The target was troponin C (isoallergen Bla g 6.0101-like, isoform X1) from *Planococcus citri*, possibly only one domain of it: MELLSKDQIRILKRAFETLDTSKKGVISVEDLGSILDTLGQHQNDQTLKELVASVDRNGKGTLTFEELCELGVKFMGEEEEDLDKMRDELREAFRLYDREGDGYITTEVLKEILQELDPNLSYSDLEQIIEEVDADGSGTVDFDEFMEMMMG
The starting binder was a nanobody, and both chains are numbered sequentially: QVQLVESGGGLVQAGDSLRLACAASGILFVLYNIGWFRQAPGKEREYIARILNLVGLTYYADSVKGRYTISRDNAKNTAYLQMNSLKPEDTANYYCAAARTSGGLLFVEGYDYWGQGTQVTVSS

In silico complex, binder last:
Amino acid sequence: MELLSKDQIRILKRAFETLDTSKKGVISVEDLGSILDTLGQHQNDQTLKELVASVDRNGKGTLTFEELCELGVKFMGEEEEDLDKMRDELREAFRLYDREGDGYITTEVLKEILQELDPNLSYSDLEQIIEEVDADGSGTVDFDEFMEMMMG
Amino acid sequence: QVQLVESGGGLVQAGDSLRLACAASGILFVLYNIGWFRQAPGKEREYIARILNLVGLTYYADSVKGRYTISRDNAKNTAYLQMNSLKPEDTANYYCAAARTSGGLLFVEGYDYWGQGTQVTVSS
Repeated sequence: MELLSKDQIRILKRAFETLDTSKKGVISVEDLGSILDTLGQHQNDQTLKELVASVDRNGKGTLTFEELCELGVKFMGEEEEDLDKMRDELREAFRLYDREGDGYITTEVLKEILQELDPNLSYSDLEQIIEEVDADGSGTVDFDEFMEMMMG
Repeated sequence: QVQLVESGGGLVQAGDSLRLACAASGILFVLYNIGWFRQAPGKEREYIARILNLVGLTYYADSVKGRYTISRDNAKNTAYLQMNSLKPEDTANYYCAAARTSGGLLFVEGYDYWGQGTQVTVSS
């Protein structure tokens, strides 16, 4: 669990809940196969059984959500690499918005950027966006705040 | 009520180009991320591309890199998928999807809203 990001846990939870239709708190070997296929990580039946057995504390050939998350560390590496690349590119995008190189952008500059991106944004829309980014009212957005806006 | 509507699908010949549009309503589009997926007959939905609307960053699956271009027009609440050098294996239903957060966008489960799909058929 601690080796997965909040987003990765959310993805696995959605997938688990979709497959645990009877709400028994477990999914089958075939259900794990479906999750892995969706993630582009198809595994044959024998490998799926071995994966389940590696974390299957109840010995029933099924997985709890916690057990699915333990396996998630093994098969979400492509998504982690994608996130790392995206974080790097968001950092570069922030540097372009931080035109003065101060390590932050002002909410006034952010409004200008938003208006350039979407001239049809209303005053109410702009205020909503600024309130989400600058919750403490500082008037500035540093990289960490920018990343929080983008990543949730 | 959030709605995503795909358009621009159709029948084309191998080597042709086609442009899909994904019109969104009911969201602050500039804050959302748009992904495109496709589903060939008998297959699961496959991630193909995404765009982060606020910053304009684009990402592509290896299967379409160099041939497809995703873009957006924030003023029109619309994302586009330009598909060039189409091949018969590109035949699929194409879906757009929207998510507020930027994590997990390689996966169907990372998206909150989905369109109904538009069919693209590429004949040899």
Whether a mutation strengthened, weakened or preserved binding was judged by computation, as were all the structures; nothing here was measured.

Round 1 combined L52M and V55A, both in CDR2 of the binder. Leu52 had packed against the target's Met86 and Met150, and Val55 against its Leu90 and Ala93. When introduced into this binder, the pair was predicted to impair binding to the target, so the starting design stayed the incumbent. Met52 had no steady contact with the target, and Ala55 only grazed Met86. The binder also shifted: its Tyr47 picked up Thr38 and Leu39, while its Tyr59 lost Met86 and a hydrogen bond to Glu89. Alanine's smaller nonpolar surface may have contributed, but the two mutations can't be separated.

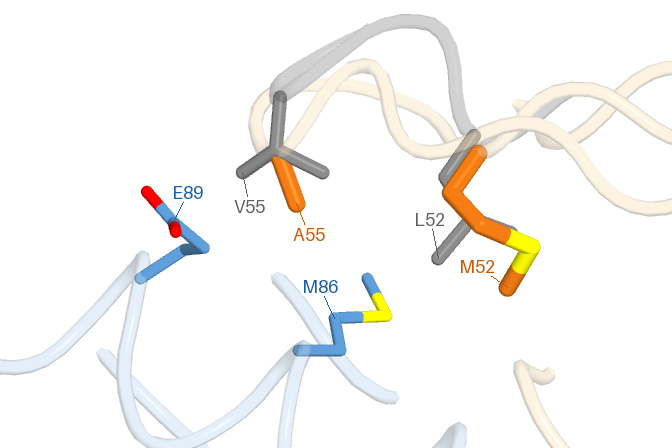
Close-up of V55A and L52M, with the old side chains in gray, the new ones in orange and the target's Met86 and Glu89 in blue. Here and below, any dashes link polar atoms that lie close in one sampled model; the text counts only contacts that most of the models share.

Round 2 combined L54E in CDR2 with F107L in CDR3. Leu54 had packed against the target's Met149 and Met150, with its backbone hydrogen-bonded to Tyr97. Phe107 had sat among the target's Ile11, Leu39, Met76 and Glu79. The target was modelled as associating far less readily with this variant than with the incumbent, which was kept. The variant's placement was too uncertain to read contacts from. A negative charge beside two methionines is a plausible problem, though F107L could equally have been at fault.

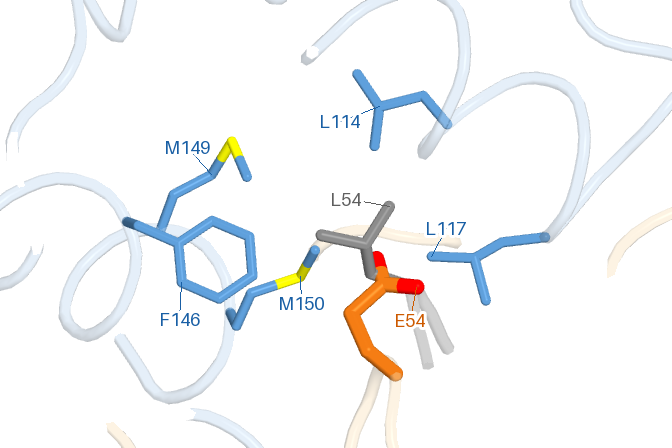
Close-up of L54E, with the target's Leu114, Leu117, Phe146, Met149 and Met150.

Round 3 combined L31R in CDR1 with T101N in CDR3. Leu31 had packed against the target's Ile129, and Thr101 against its Met151 and Gly152. The predicted effect on the binder's hold on the target was a looser one, and the incumbent stayed. On paper the new contacts looked good: Arg31 formed a salt bridge with Glu132 and a hydrogen bond to the backbone of Met149, and Asn101 moved over to Asp7. The pose shifted as well, costing the binder's Leu57 its contact with Leu90. These contacts don't explain the loss.

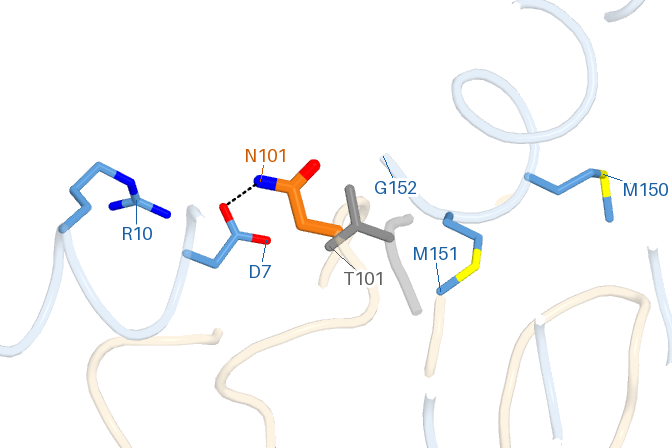
Close-up of T101N, with the target's Asp7, Arg10, Met150, Met151 and Gly152.

Round 4 combined L57Y in CDR2 with T101S in CDR3. Leu57 had packed against the target's Glu89 and Leu90, and Thr101 against Met151 and Gly152. Together the mutations were predicted to render the binder more potent than the incumbent, and both were carried forward. Tyr57 packed against Met86 and hydrogen-bonded to Glu89, while Ser101 made only slight contact with Met151 and Gly152. The pose shifted, and the binder's Asn53 gained a hydrogen bond to the backbone of Met150. Tyrosine probably helped by offering both an aromatic face and a polar group, but T101S changed at the same time.

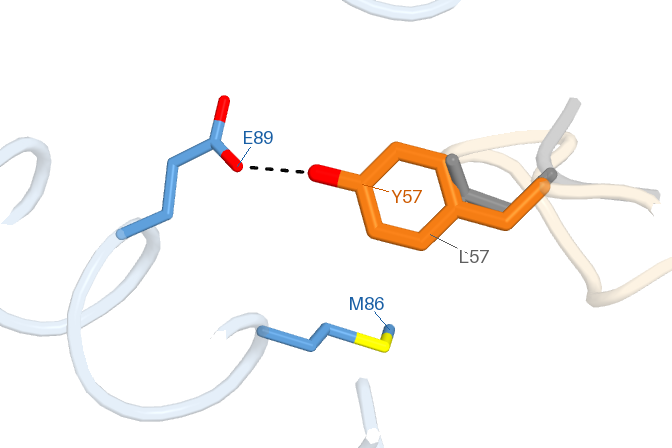
Close-up of L57Y, with the target's Met86 and Glu89.

Round 5 combined V55Y in CDR2 with F107Y, V108I and E109R in CDR3. In the new incumbent, Val55 touched the target's Met86, Phe107 packed against Leu39, Gln41 and Met76, Val108 paired backbone to backbone with Leu39, and Glu109 lay against Ile11. The predicted binding call for the set was a loss, so none of it was kept. Tyr55 reached Leu90, Leu117 and Met150, and Tyr107 held Ile11, Leu39 and Met76. Ile108 lost its backbone pairing, and Arg109 ended up against the target's Arg14. Two like charges side by side may have hurt, but four mutations were in play.

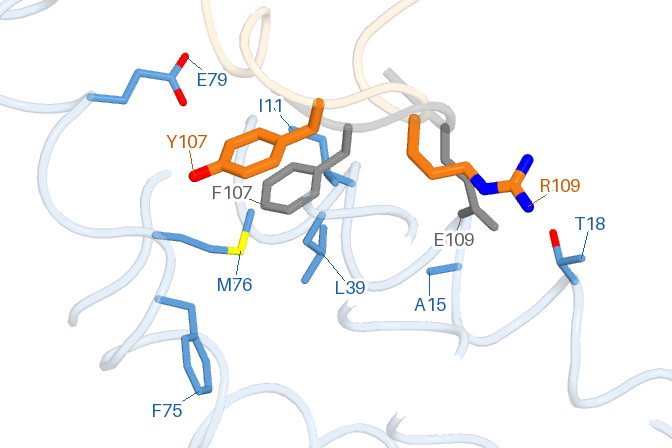
Close-up of F107Y and E109R, with the target's Ile11, Ala15, Thr18, Leu39, Phe75, Met76 and Glu79.

Round 6 tested Y59L alone, in CDR2. Tyr59 had packed against the target's Asp82. When introduced into this binder, Y59L was predicted to improve binding to the target, and it became part of the incumbent. Leu59 lay against Glu78 and Glu79. Around it, the binder's Arg50 packed against Asp82 and its Lys65 formed a salt bridge with Glu78, while Leu52 gave up Met86. The smaller side chain may have left more room for these two positive residues to meet the target's acidic patch.

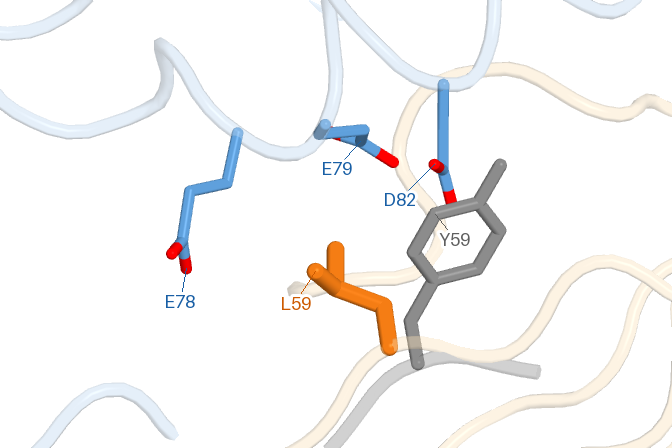
Close-up of Y59L, with the target's Glu78, Glu79 and Asp82.

Round 7 combined F107T and G110L, both in CDR3. Phe107 had packed against the target's Ile11, Leu39, Gln41 and Met76, and Gly110 had just brushed Ile11. The target was modelled as associating far less readily with this variant than with the incumbent, which stayed in place. No trustworthy contacts could be assigned to either new residue. Threonine is smaller and more polar than phenylalanine, so it probably filled this nonpolar site poorly, but G110L may also have contributed.

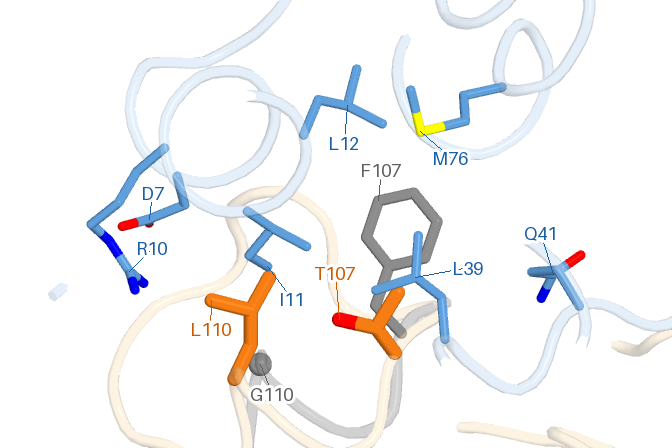
Close-up of F107T and G110L, with the target's Asp7, Arg10, Ile11, Leu12, Leu39, Gln41 and Met76.

Round 8 tested L106M alone, in CDR3. Leu106 had packed against the target's Met76 and Glu79, with its backbone hydrogen-bonded to Gln41. The predicted effect on the binder's hold on the target was a much looser one, and Leu106 was retained. Yet Met106 kept every one of those contacts and added packing against Gln41, while the binder's Leu52 regained Met86. Nothing in the contacts accounts for so large a loss.

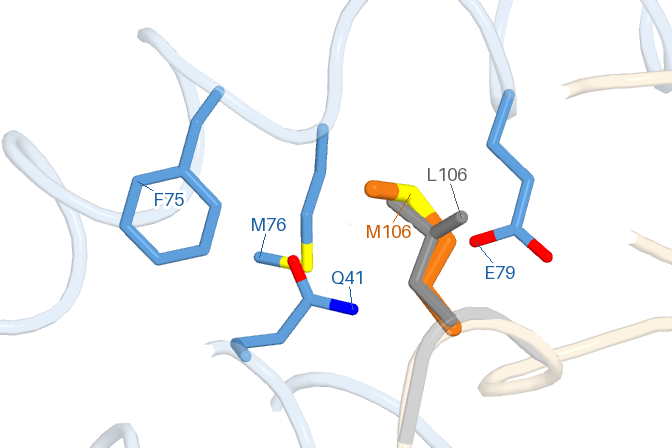
Close-up of L106M, with the target's Gln41, Phe75, Met76 and Glu79.

Round 9 tested E109R alone, in CDR3. Glu109 had packed against the target's Ile11. The mutation was predicted to render the binder less potent than the incumbent, and Glu109 stayed. Arg109 sat close to the target's Arg14, so repulsion between two positive charges is the likely reason. This was the same swap as in round 5, now without the other three mutations.

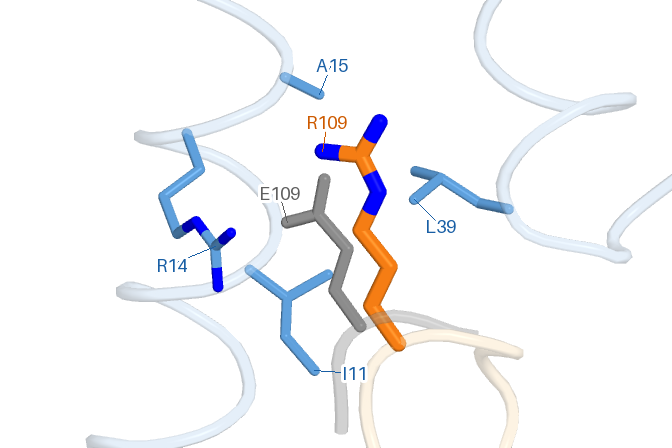
Close-up of E109R, with the target's Ile11, Arg14, Ala15 and Leu39.

Round 10 combined L31I in CDR1, Y57E in CDR2, and R100F and S101Y in CDR3. Leu31 had packed against the target's Ile129 and Met149. Tyr57 had touched Asp82, Lys85 and Met86 and hydrogen-bonded to Glu89. Arg100 had hydrogen-bonded to the backbone of Met149, and Ser101 to Asp7. The predicted binding call for the set was a large loss, and the incumbent was unchanged. The model gave no dependable placement. Glutamate at 57 would bring a negative charge towards Asp82 and Glu89, which may be part of the answer, but the four can't be told apart.

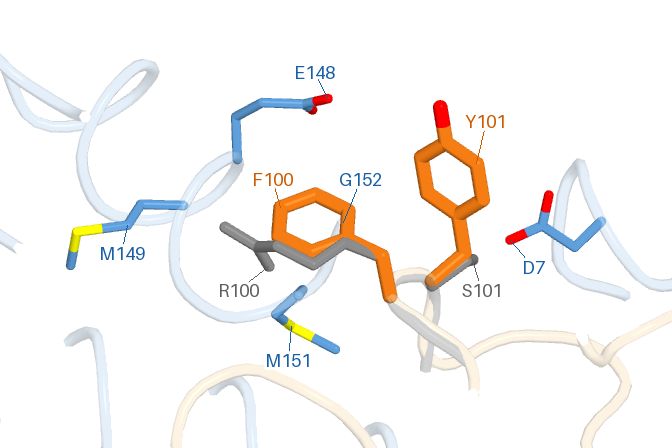
Close-up of R100F and S101Y, with the target's Asp7, Glu148, Met149, Met151 and Gly152.

Round 11 tested R50I alone, in CDR2. Arg50 had packed against the target's Asp82 and formed a salt bridge with it. When introduced into this binder, R50I was predicted to impair binding to the target severely, and Arg50 was kept. The new pose was too uncertain to interpret. Isoleucine carries no charge, so it could not have replaced the salt bridge.

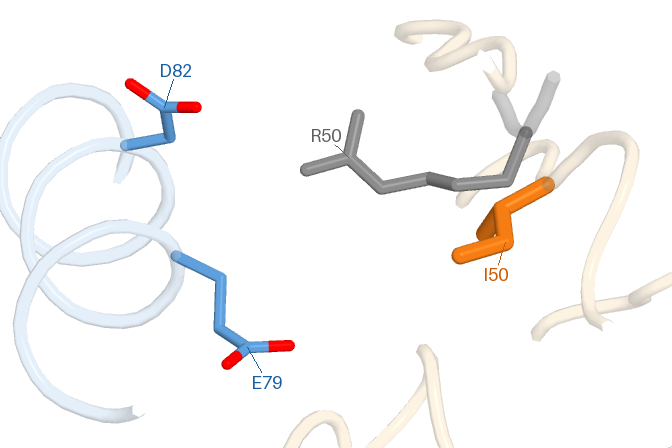
Close-up of R50I, with the target's Glu79 and Asp82.

Round 12 tested R50N alone, at the same position and against the same Asp82 contacts. The target was modelled as associating far less readily with this variant than with the incumbent, and Arg50 was kept again. Asn50 had no steady contact with the target, and the binder's Leu31 lost Met149. Asparagine is polar but neutral, and shorter than arginine, which suggests that polarity alone was not enough here.

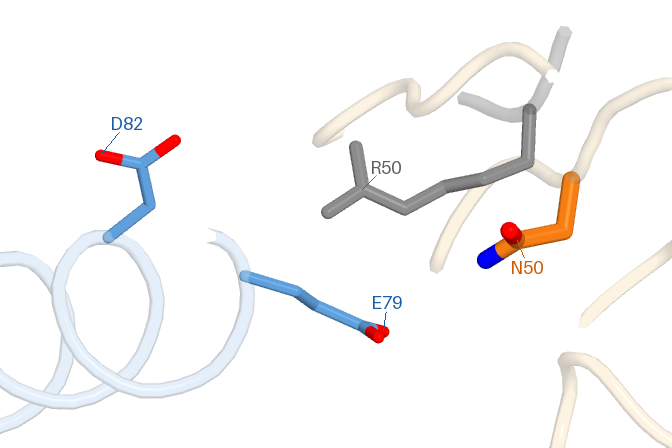
Close-up of R50N, with the target's Glu79 and Asp82.

Round 13 combined V55L, Y57L and L59Y in CDR2 with G103E in CDR3. Val55 had touched the target's Met86, Tyr57 its Asp82, Lys85, Met86 and Glu89, and Leu59 its Glu78 and Glu79. Gly103 had lain lightly near Ser5, Asp7, Glu79 and Leu83. The predicted effect on the binder's hold on the target was a much looser one, and nothing was carried forward. Leu55 added Leu90, but Leu57 kept only Glu89, and Tyr59 went back to Asp82 as the salt bridge from Lys65 to Glu78 disappeared. Glu103 formed a salt bridge with Arg87 but also sat near the like-charged Asp7. The weakened contacts with the acidic patch may matter most, though no single mutation can be blamed.

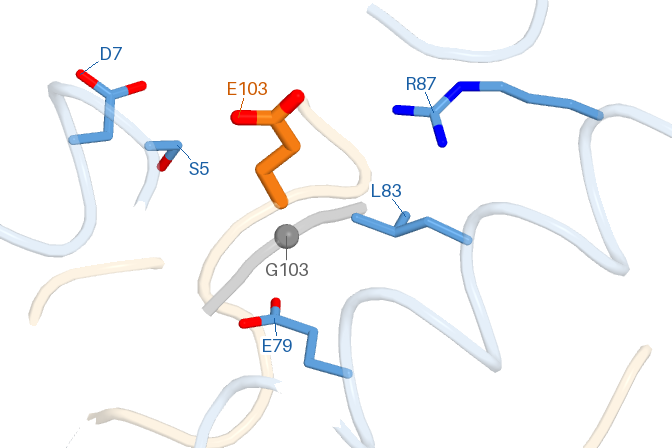
Close-up of G103E, with the target's Ser5, Asp7, Glu79, Leu83 and Arg87.

Round 14 combined L28I in CDR1 with G104D in CDR3. Leu28 had packed against the target's Gln128 and Ile129, and the backbone of Gly104 had hydrogen-bonded to Glu79. The pair was predicted to render the binder far less potent than the incumbent, which held. No reliable pose came out. A negative charge introduced near Glu79 is a reasonable suspect, but this round alone could not clear L28I.

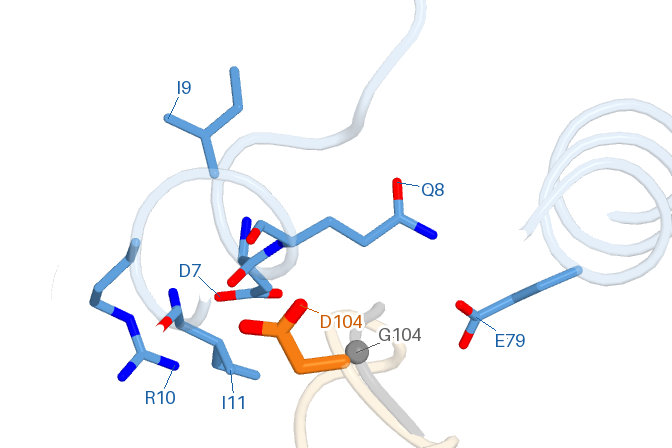
Close-up of G104D, with the target's Asp7, Gln8, Ile9, Arg10, Ile11 and Glu79.

Round 15 tested Y57T alone, in CDR2. Tyr57 had packed against the target's Asp82, Lys85 and Met86 and hydrogen-bonded to Glu89. The predicted binding call for Y57T was a loss, and Tyr57 stayed. Thr57 kept only a hydrogen bond, to Asp82. The binder's Leu52 and Leu59 gained Met86 and Asp82 respectively, but Arg50 no longer packed against Asp82. Threonine has no aromatic ring and is much smaller, so it probably covered too little of this surface.

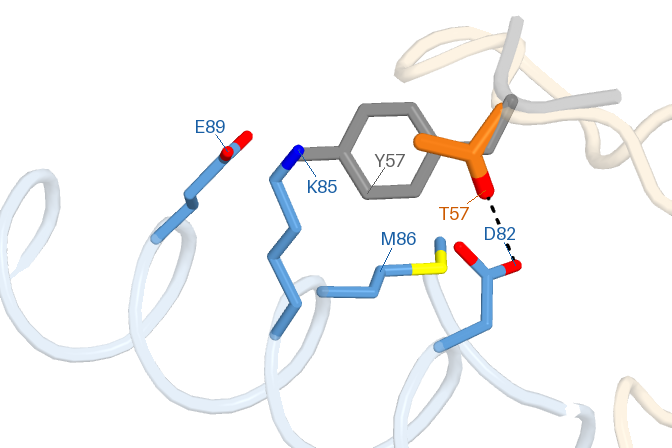
Close-up of Y57T, with the target's Asp82, Lys85, Met86 and Glu89.

Round 16 combined L28I in CDR1, L54F and V55P in CDR2, and G104A in CDR3. Leu28 had packed against the target's Gln128 and Ile129, Leu54 against Asp118, Leu121 and Met150, and Val55 against Met86. The backbone of Gly104 had hydrogen-bonded to Glu79. When introduced into this binder, the set was predicted to improve binding to the target, and all four mutations were carried forward. Phe54 packed against Glu89, Leu90, Leu117 and Met150, and Pro55 against Glu89. Ile28 added Asp125, while Ala104 swapped its backbone hydrogen bond for packing against Asp7. Phenylalanine's larger nonpolar surface may have helped, but the gain belongs to the set.

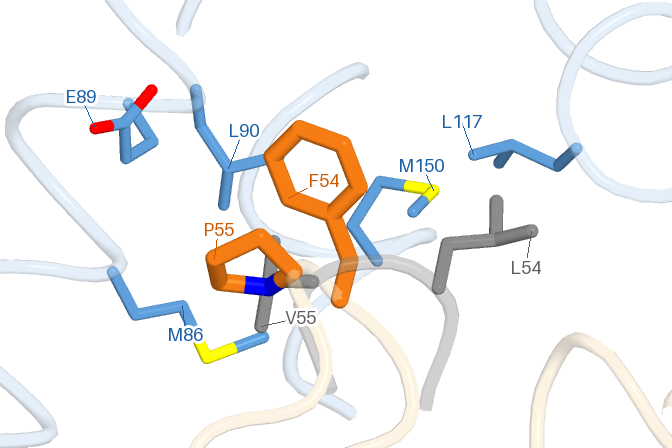
Close-up of L54F and V55P, with the target's Met86, Glu89, Leu90, Leu117 and Met150.

Round 17 combined F54L and Y57L, both in CDR2. Phe54 had packed against the target's Glu89, Leu90, Leu117 and Met150, and Tyr57 against Asp82 and Lys85. The target was modelled as associating less readily with this variant than with the incumbent, so both aromatics stayed. Leu54 lost only Glu89, and Leu57 kept both its neighbors. The loss of aromatic surface is a possible reason, but the contacts changed little.

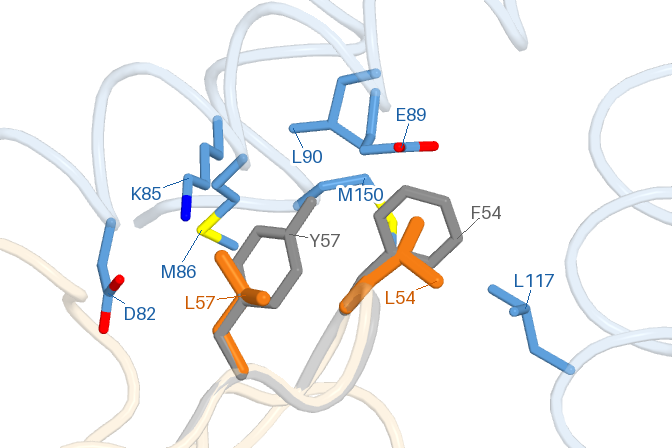
Close-up of F54L and Y57L, with the target's Asp82, Lys85, Met86, Glu89, Leu90, Leu117 and Met150.

The best design overall was the one from round 16, predicted to bind far better than the start. It carried L28I, L54F, V55P, L57Y, Y59L, T101S and G104A: QVQLVESGGGLVQAGDSLRLACAASGIIFVLYNIGWFRQAPGKEREYIARILNFPGYTLYADSVKGRYTISRDNAKNTAYLQMNSLKPEDTANYYCAAARSSGALLFVEGYDYWGQGTQVTVSS

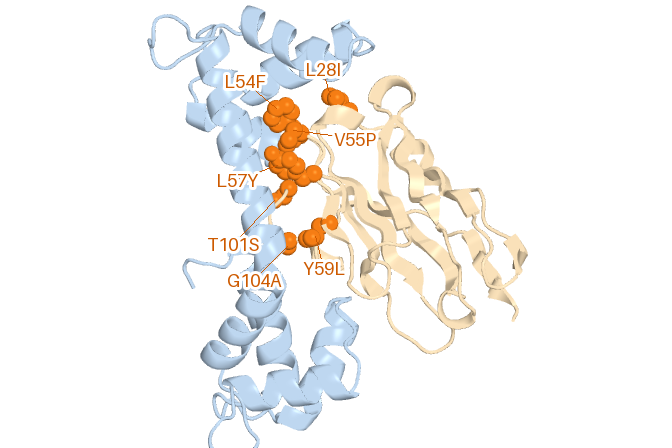
The whole final complex, with the target in pale blue, the binder in pale orange and the side chains that differ from the start as orange spheres.

Taken together, the predictions favor a binder that meets this target's acidic patch with positive charge and its nonpolar surfaces with well-filled, greasy side chains. The clearest case is position 50, where arginine faces Glu79 and Asp82 and both neutral replacements, tested alone, brought large predicted losses. Lys65 supports it by pairing with Glu78. Position 59, close by, favors leucine over tyrosine. Position 57 favors tyrosine: threonine lost on its own, and leucine and glutamate lost in combinations.

In CDR3, position 106 favors leucine, for reasons the contacts don't show. Position 109 favors glutamate, which pairs with Arg14 in the final model, and arginine there should be avoided. Phe107 fills a nonpolar site formed by Ile11, Leu12, Leu39 and Met76; leucine, threonine and tyrosine all appeared in losing sets, though never alone.

Other lessons are less certain because mutations came together. Position 54 seems to want a large nonpolar side chain, with phenylalanine the best seen, near Leu90, Leu117 and Met150. Proline at 55 and alanine at 104 were part of a gain, as was isoleucine at 28, which had also appeared in a losing set. Serine at 101 came in with a gain, while asparagine and tyrosine there came with losses. New negative charge near Asp7, Glu79, Asp82 or Glu89 is best avoided: every set that added it was predicted to do far worse, though none tested it alone.